Editing a nanobody against a Bacillaceae carrier protein

The target is a carrier domain-containing protein from Bacillaceae, possibly just one domain of it. The site combines helices and loops, with hydrophobic side chains lying among polar and charged ones.

Target sequence: MTFDQFRQLIADISHAPIEAIQEHSSFRDDIGIDSLQMVNLLVAVAEKTGVSLGNLTDSDDYVSPGNLYYALFGGN

Starting nanobody: EVQLVESGGGLVQAGGSLRLSCVASGIDLSGAVLAWYRQPPGNERDWVATIIAIITHYADSVKGRFTVSRDNAKNTLYLQMNSLEPEDTATYYCWDYFNDIWGQGTLVTVSS

The predicted pose of the binder on its target:
């Protein structure tokens, strides 16, 4: 999954405009994701890509699309 | 107001078991990303386990010995700890990612 594909998935779940979904955007404050939407995003990514969610061990992983993407895919 | 309250800690012999509880208020645990962390004496907090919906993940050091579960009717997260070792001695915390809220912690001491 590319970062642009990941941004589109965030947009689909959050209903936020794609331009609000940037590498350093805050999920809570800039994009407006709530807790249930975050759970749905993580499940959707795991279903679409088979990526493990076990590497999400730092609270900073959940702050921004860039942080989350790197935590999920950056070790590959 | 969101609150997390841990309980169930105590002194246990090596090889023993404990079940920790984390009771939540102000949130619905079924729609939350929750984790257990522990802080050994004189060390930093270490990740133990995470639950996302029905998906669970564990640190390698506890895999096969610890089980996370939840009871949505009681809005409570559990950590079942079996085959405890002295290295498991720590203060155990539950954590809610979205609210950035930690509980007060519950101390587990495993004696040899």
């Amino acid at each position: 999954m590319t970062f642009d594909q990941f941004r589109q998935l965030i947009a689909d779940i959050s209903h936020a405009p794609i331009e609000a979904i940037q590498e350093h955007s805050s999920f809570r404050d800039d994009i407006g994701i709530d807790s249930l939407q975050m759970v749905n995003l993580l499940v959707a990514v795991a279903e679409k890509t088979g990526v493990s969610l076990g590497n999400l061990t730092d609270s900073d992983d959940y702050v921004s699309p860039g942080n989350l993407y790197y935590a999920l895919f950056g070790g590959n | 107001e969101v609150q997390l309250v841990e309980s169930g800690g105590g002194l246990v012999q090596a090889g023993g078991s404990l079940r920790l509880s984390c009771v939540a208020s102000g949130i619905d645990l079924s729609g939350a990303v929750l984790a257990w962390y522990r802080q050994p004496p004189g060390n930093e907090r270490d990740w133990v386990a995470t639950i996302i919906a029905i998906i669970t993940h564990y640190a390698d050091s506890v895999k096969g010995r610890f089980t996370v579960s939840r009871d949505n009717a009681k809005n409570t997260l559990y950590l079942q700890m079996n085959s405890l070792e002295p290295e498991d001695t720590a203060t155990y915390y539950c954590w809610d990612y979205f609210n950035d809220i930690w509980g007060q912690g519950t101390l587990v001491t495993v004696s040899s």

Numbering runs sequentially along each chain and follows no antibody scheme. All structures and binding effects described here are computed, and none is measured. Each mutant is built from and compared with the baseline, the best design so far.

1. What do Y97D and D100N do together in the binder's CDR3? Tyr97 lies against target Met38 and Tyr62 and hydrogen-bonds to the Tyr62 backbone, while Asp100 grazes target Arg28. Prediction: The pair is expected to reduce affinity. No reliable pose emerges. A charge beside hydrophobic residues may be costly, but either edit could be responsible.

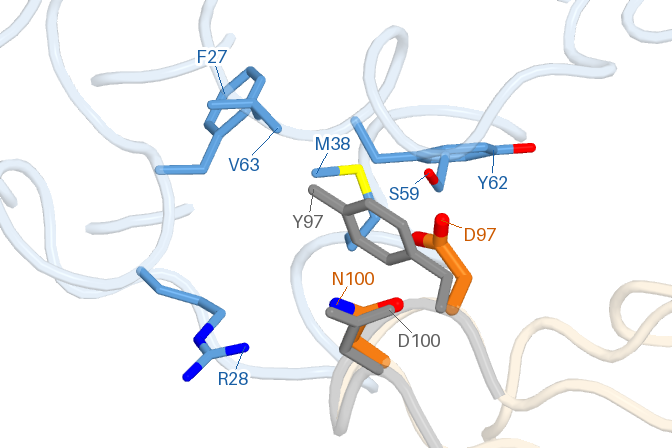
Y97D and D100N are overlaid on the baseline pose near target Arg28, Met38 and Tyr62, with old side chains gray, new ones orange and target residues blue. Dashes in these pictures mark polar contacts in a single prediction; the discussion ignores those that don't recur across predictions.

2. How does H57D fare in CDR2? Binder His57 rests on target Leu53 and Gly54 and hydrogen-bonds to the Gly54 backbone. Prediction: Reduced affinity is expected. The mutant cannot be placed with confidence; aspartate probably replaces neither the ring's packing nor its hydrogen bond.

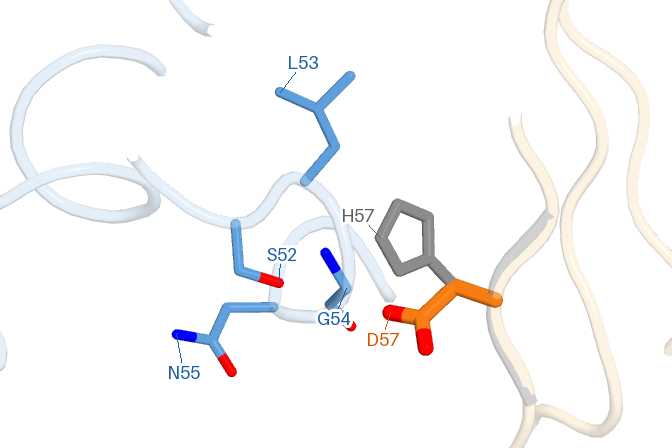
H57D is overlaid on the baseline pose near target Leu53 and Gly54.

3. What about a positive charge, H57R, where histidine meets target Leu53 and Gly54? Prediction: Arginine is expected to reduce affinity. Its pose is uncertain, but since both charges lose, histidine's compact shape may be what suits this stretch of backbone.

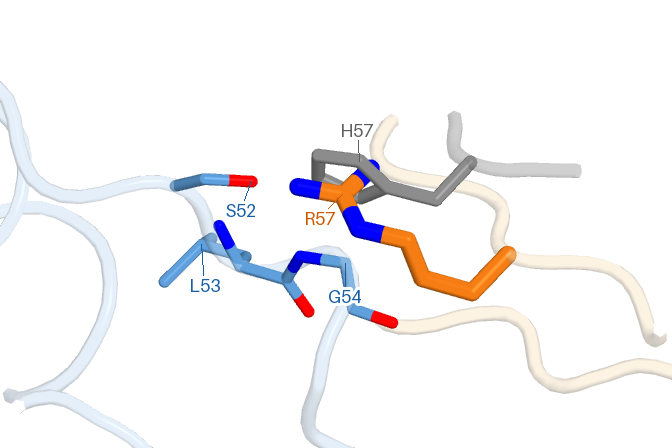
H57R appears beside target Ser52, Leu53 and Gly54.

4. What follows from A32K in CDR1? Binder Ala32 only brushes target Ser35 and Val39. Prediction: The edit is expected to reduce affinity. No dependable pose shows why, though a long, charged lysine may not fit where a methyl group sits.

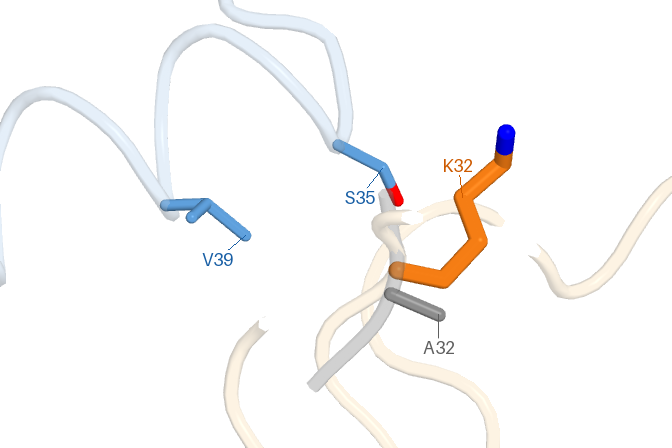
A32K is shown with target Ser35 and Val39.

5. What does I52Y do in CDR2? Binder Ile52 nestles against target Val39, Leu42 and Leu53. Prediction: Affinity is expected to fall. The binding geometry is unresolved, but this aliphatic patch plausibly has little room for a ring tipped with a polar hydroxyl.

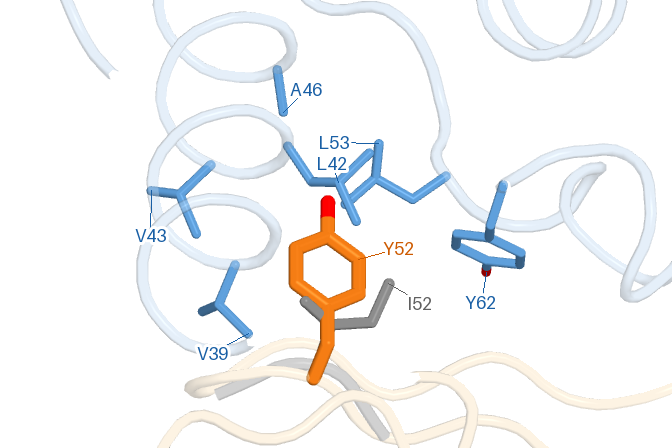
I52Y is overlaid on the baseline pose near target Val39, Leu42 and Leu53.

6. What happens when V33I in CDR1 accompanies Y97N? Binder Val33 touches target Tyr62, while Tyr97 contacts target Met38 and Tyr62 and bonds to the latter's backbone. Prediction: Together they are expected to enhance affinity, and both enter the baseline. Ile33 reaches target Met38, Val39 and Tyr62, whereas Asn97 keeps only the Tyr62 packing. Binder Trp47 gains contact with target Gly54, and binder Gly31 loses its backbone hydrogen bond to target Ser35. Isoleucine may cover surface that tyrosine vacates, though neither edit can be credited alone.

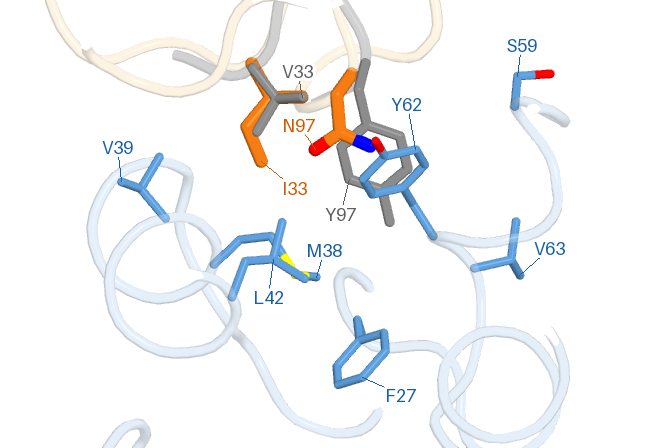
V33I and Y97N appear with target Met38, Val39 and Tyr62.

7. How does an aromatic ring, N97F, compare with binder Asn97, which leans on target Tyr62? Prediction: Phenylalanine is expected to reduce affinity. It still meets Tyr62, and the Gly31 hydrogen bond returns. However, binder Tyr37 loses a hydrogen bond to the target Ser59 backbone, and binder Trp47 and Trp102 lose packing against target Gly54 and Ser59, respectively. The rigid ring may disturb the wider fit.

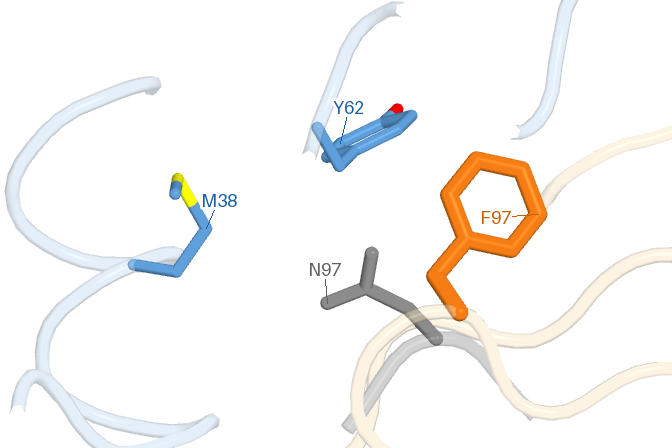
N97F is shown beside target Met38 and Tyr62.

8. What if a smaller, more polar ring, N97H, replaces the asparagine against target Tyr62? Prediction: A large reduction in affinity is expected. Without a trustworthy pose, contacts cannot explain its size, although rings seem to suit this position poorly.

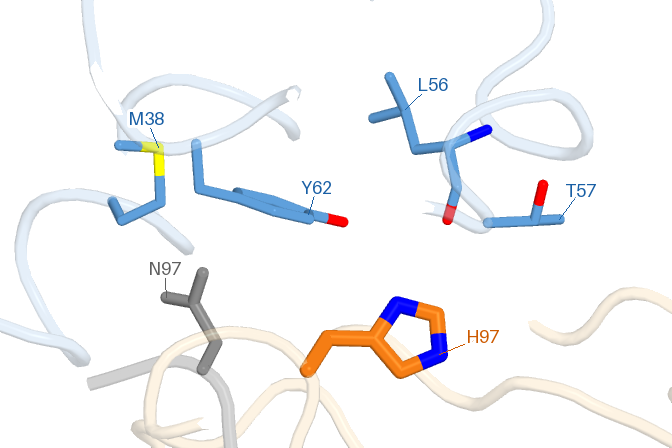
N97H appears with target Met38, Leu56, Thr57 and Tyr62.

9. What comes of G31S in CDR1? Binder Gly31 makes only glancing contact with target Ser35 and Val39. Prediction: Serine is expected to enhance affinity, and it joins the baseline. It lightly touches the same residues plus target Leu36. So small a contact change explains little; serine may instead steady the loop, being less flexible than glycine.

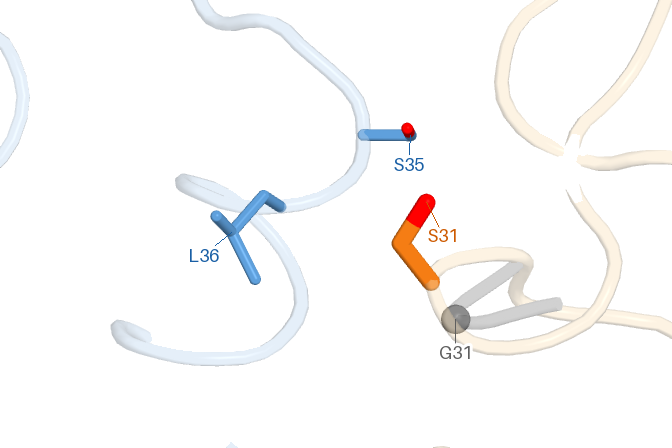
G31S is shown near target Ser35 and Leu36.

10. What is the effect of trimming one carbon with I52V? Binder Ile52 now sits against target Val39 and Leu53. Prediction: The trim is expected to reduce affinity. Val52 keeps both partners and, like binder Ile33, gains target Leu42, while binder Asn99 loses a backbone hydrogen bond to target Arg28. Local contacts do not explain the loss; a subtle resettling of the interface might.

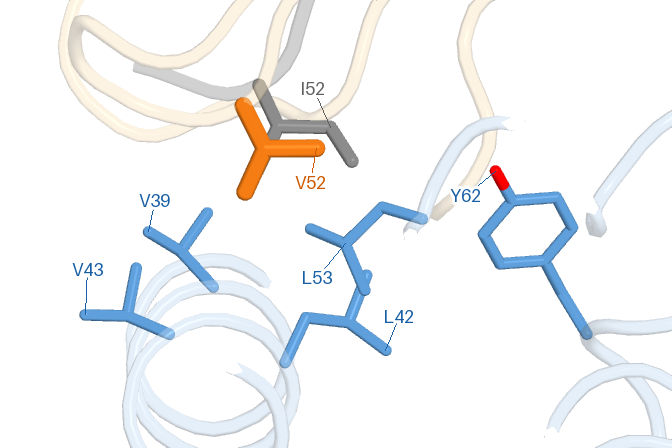
I52V appears among target Val39, Leu42 and Leu53.

11. Where do I33L and D100Q lead? Binder Ile33 spans target Met38, Val39 and Tyr62, and Asp100 skims target Arg28. Prediction: Lower affinity is expected for the pair. Leu33 retains only Tyr62, while Gln100 still skims Arg28. Leucine's different branching may fit less well, but the lost negative charge could also matter.

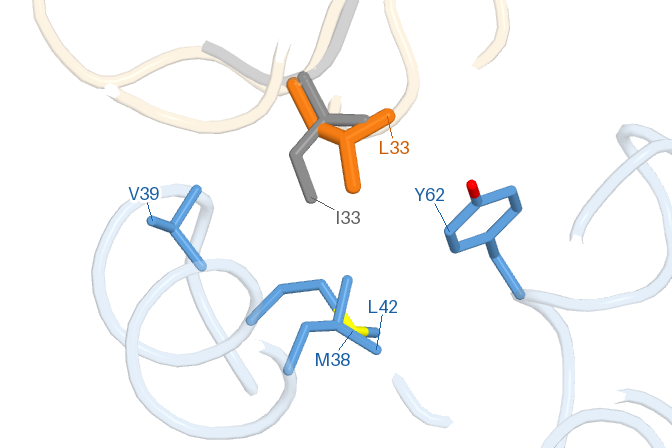
I33L is shown with target Met38, Val39 and Tyr62.

12. What do N97A and N99D do together? Binder Asn97 contacts target Tyr62, and Asn99 makes a backbone hydrogen bond to target Arg28. Prediction: Affinity is expected to stay about the same, so the baseline stands. Ala97 keeps Tyr62, while Asp99 only grazes Arg28. Binder Ile33 gains target Leu42, and binder Trp95 trades target Tyr62 for Thr57 and Asp58. Binder Tyr37 and His57 lose their bonds to the target backbone at Ser59 and Gly54. Added packing may offset the lost hydrogen bonds.

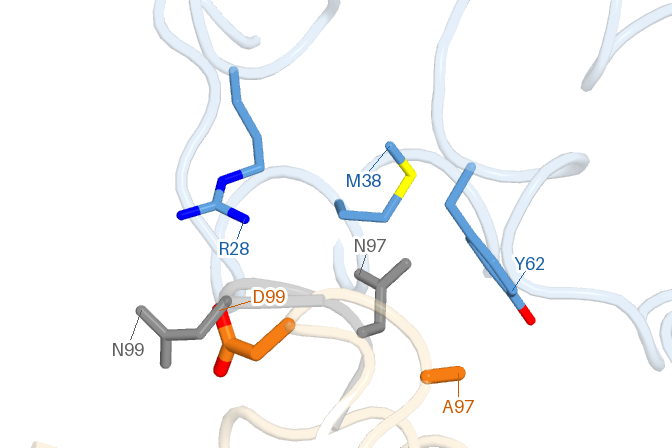
N97A and N99D appear with target Arg28, Met38 and Tyr62.

13. How does N97H behave with Ser31 now in the binder? The outgoing asparagine still rests on target Tyr62. Prediction: Histidine is again expected to reduce affinity sharply. No convincing pose is found, suggesting that the CDR1 edit does nothing to accommodate this ring.

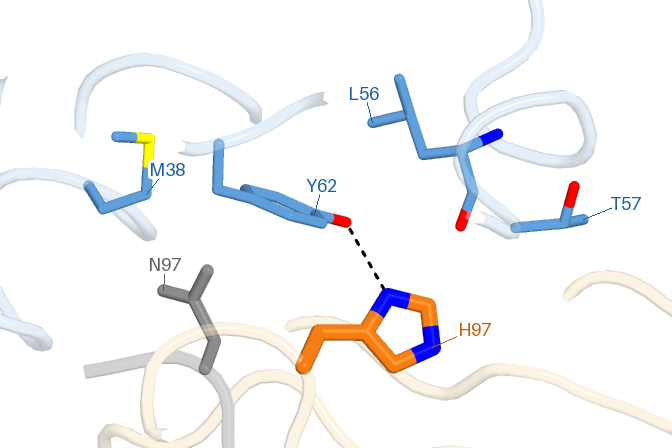
N97H is drawn beside target Met38, Leu56, Thr57 and Tyr62.

14. And what does H57D do in the current baseline? Binder His57 still contacts target Leu53 and Gly54, with its hydrogen bond to the Gly54 backbone. Prediction: Affinity is expected to drop greatly. The pose is again uncertain. A charged aspartate cannot donate a hydrogen bond as histidine can, which may matter here.

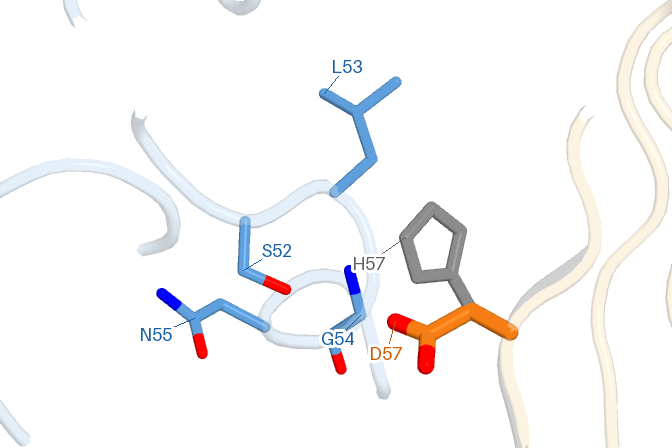
H57D is laid onto the baseline pose beside target Ser52, Leu53 and Gly54.

15. What does D100N do alone? Binder Asp100 has only faint contact with target Arg28. Prediction: The edit is expected to reduce affinity. Asn100 makes no persistent contact with the target. Because the two side chains are similar in size, a lost attraction to the positive arginine is a plausible cause.

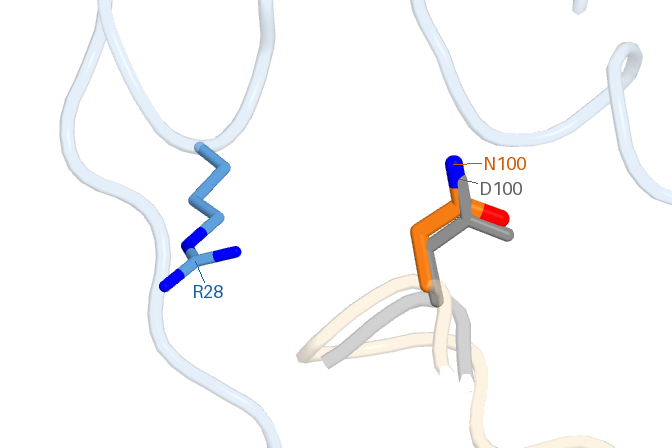
D100N is shown with target Arg28.

16. What results from pairing S31N with I33A? Binder Ser31 brushes target Ser35, Leu36 and Val39, while Ile33 covers target Met38, Val39 and Tyr62. Prediction: The combination is expected to reduce affinity substantially. Asn31 settles against Leu36, but Ala33 scarcely reaches Val39. The binder shifts, losing Asn99's backbone bond to target Arg28 and Trp102's packing on target Ser59. Removing hydrophobic bulk is a likely cause, though the edits are not separated.

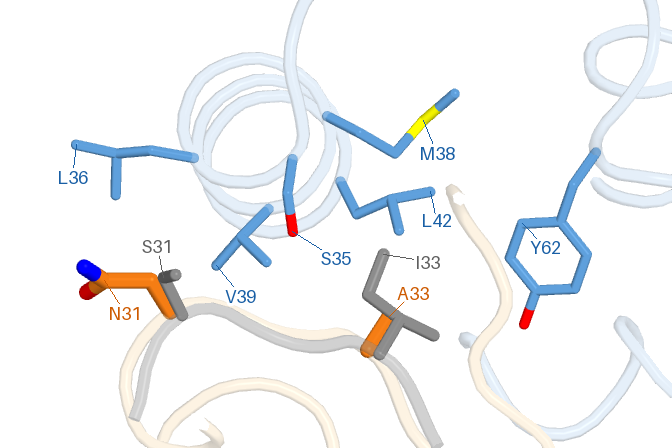
S31N and I33A appear with target Leu36, Met38, Val39 and Tyr62.

17. What about S31G combined with H57D? Binder Ser31 lightly touches target Ser35, Leu36 and Val39, and His57 lies on target Leu53 and bonds to Gly54. Prediction: Much lower affinity is expected, and no pose can be trusted. This agrees with the single edits, in which glycine trails serine and aspartate trails histidine.

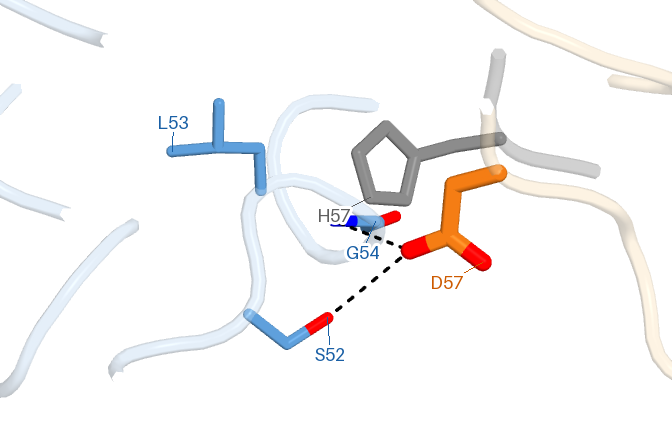
H57D is shown near target Ser52, Leu53 and Gly54.

18. How does N97L fare, exchanging the binder's amide against target Tyr62 for a hydrocarbon of similar shape? Prediction: Leucine is expected to enhance affinity greatly, and this mutant becomes the baseline. Leu97 contacts target Thr57, Asp58, Ser59 and Tyr62. Binder Phe98 gains target Arg28 and Ile33, and binder Trp95 trades target Tyr62 for Asp58. Binder Tyr37 loses its bond to the target Ser59 backbone, and binder Ile52 loses target Val39. A branched, nonpolar side chain probably fills this space better than an amide or a flat ring.

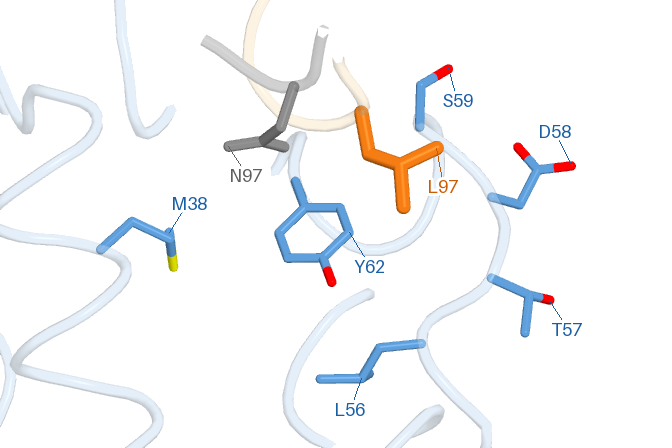
N97L appears with target Thr57, Asp58, Ser59 and Tyr62.

The best design overall carries G31S, V33I and Y97L, the last by way of asparagine. Its interface is modelled with confidence, and its predicted affinity is far better than that of the start.

Final sequence: EVQLVESGGGLVQAGGSLRLSCVASGIDLSSAILAWYRQPPGNERDWVATIIAIITHYADSVKGRFTVSRDNAKNTLYLQMNSLEPEDTATYYCWDLFNDIWGQGTLVTVSS

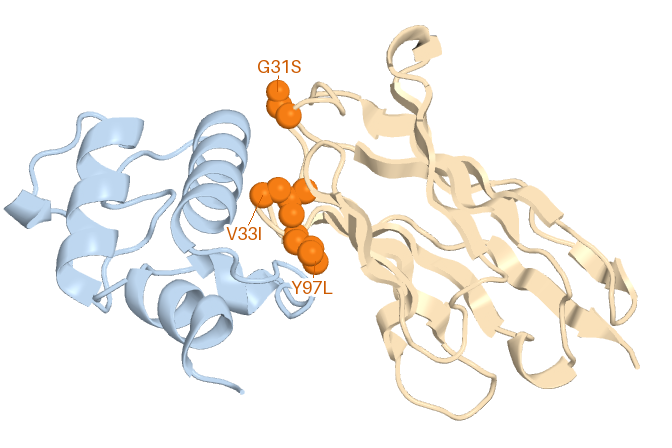
The final complex shows the target in pale blue and the binder in pale orange, with side chains that differ from the start as orange spheres.

What, then, does this target want? The predictions favor branched aliphatic side chains at three binder positions: Ile33 against target Met38, Val39 and Tyr62, Ile52 against target Leu42 and Leu53, and Leu97 against target Thr57 through Ser59 and Tyr62. The binder's aromatic Tyr37, Trp47, Trp95 and Phe98 also carry the interface, although no edit tests them.

Among polar binder residues, the predictions favor Ser31, His57 and Asp100. In the final model, Ser31 makes a backbone hydrogen bond to target Ser35, His57 bonds to target Ser52 and the Gly54 backbone, and Asp100 bonds to target Ser59.

They disfavor aspartate or arginine at binder position 57, lysine at 32, tyrosine or valine at 52, phenylalanine or histidine at 97, and asparagine at 100. Leucine and alanine at 33 also look unfavorable, though only in paired edits. Hydrophobicity alone appears insufficient, since modelled affinity also depends on the size and shape of each side chain.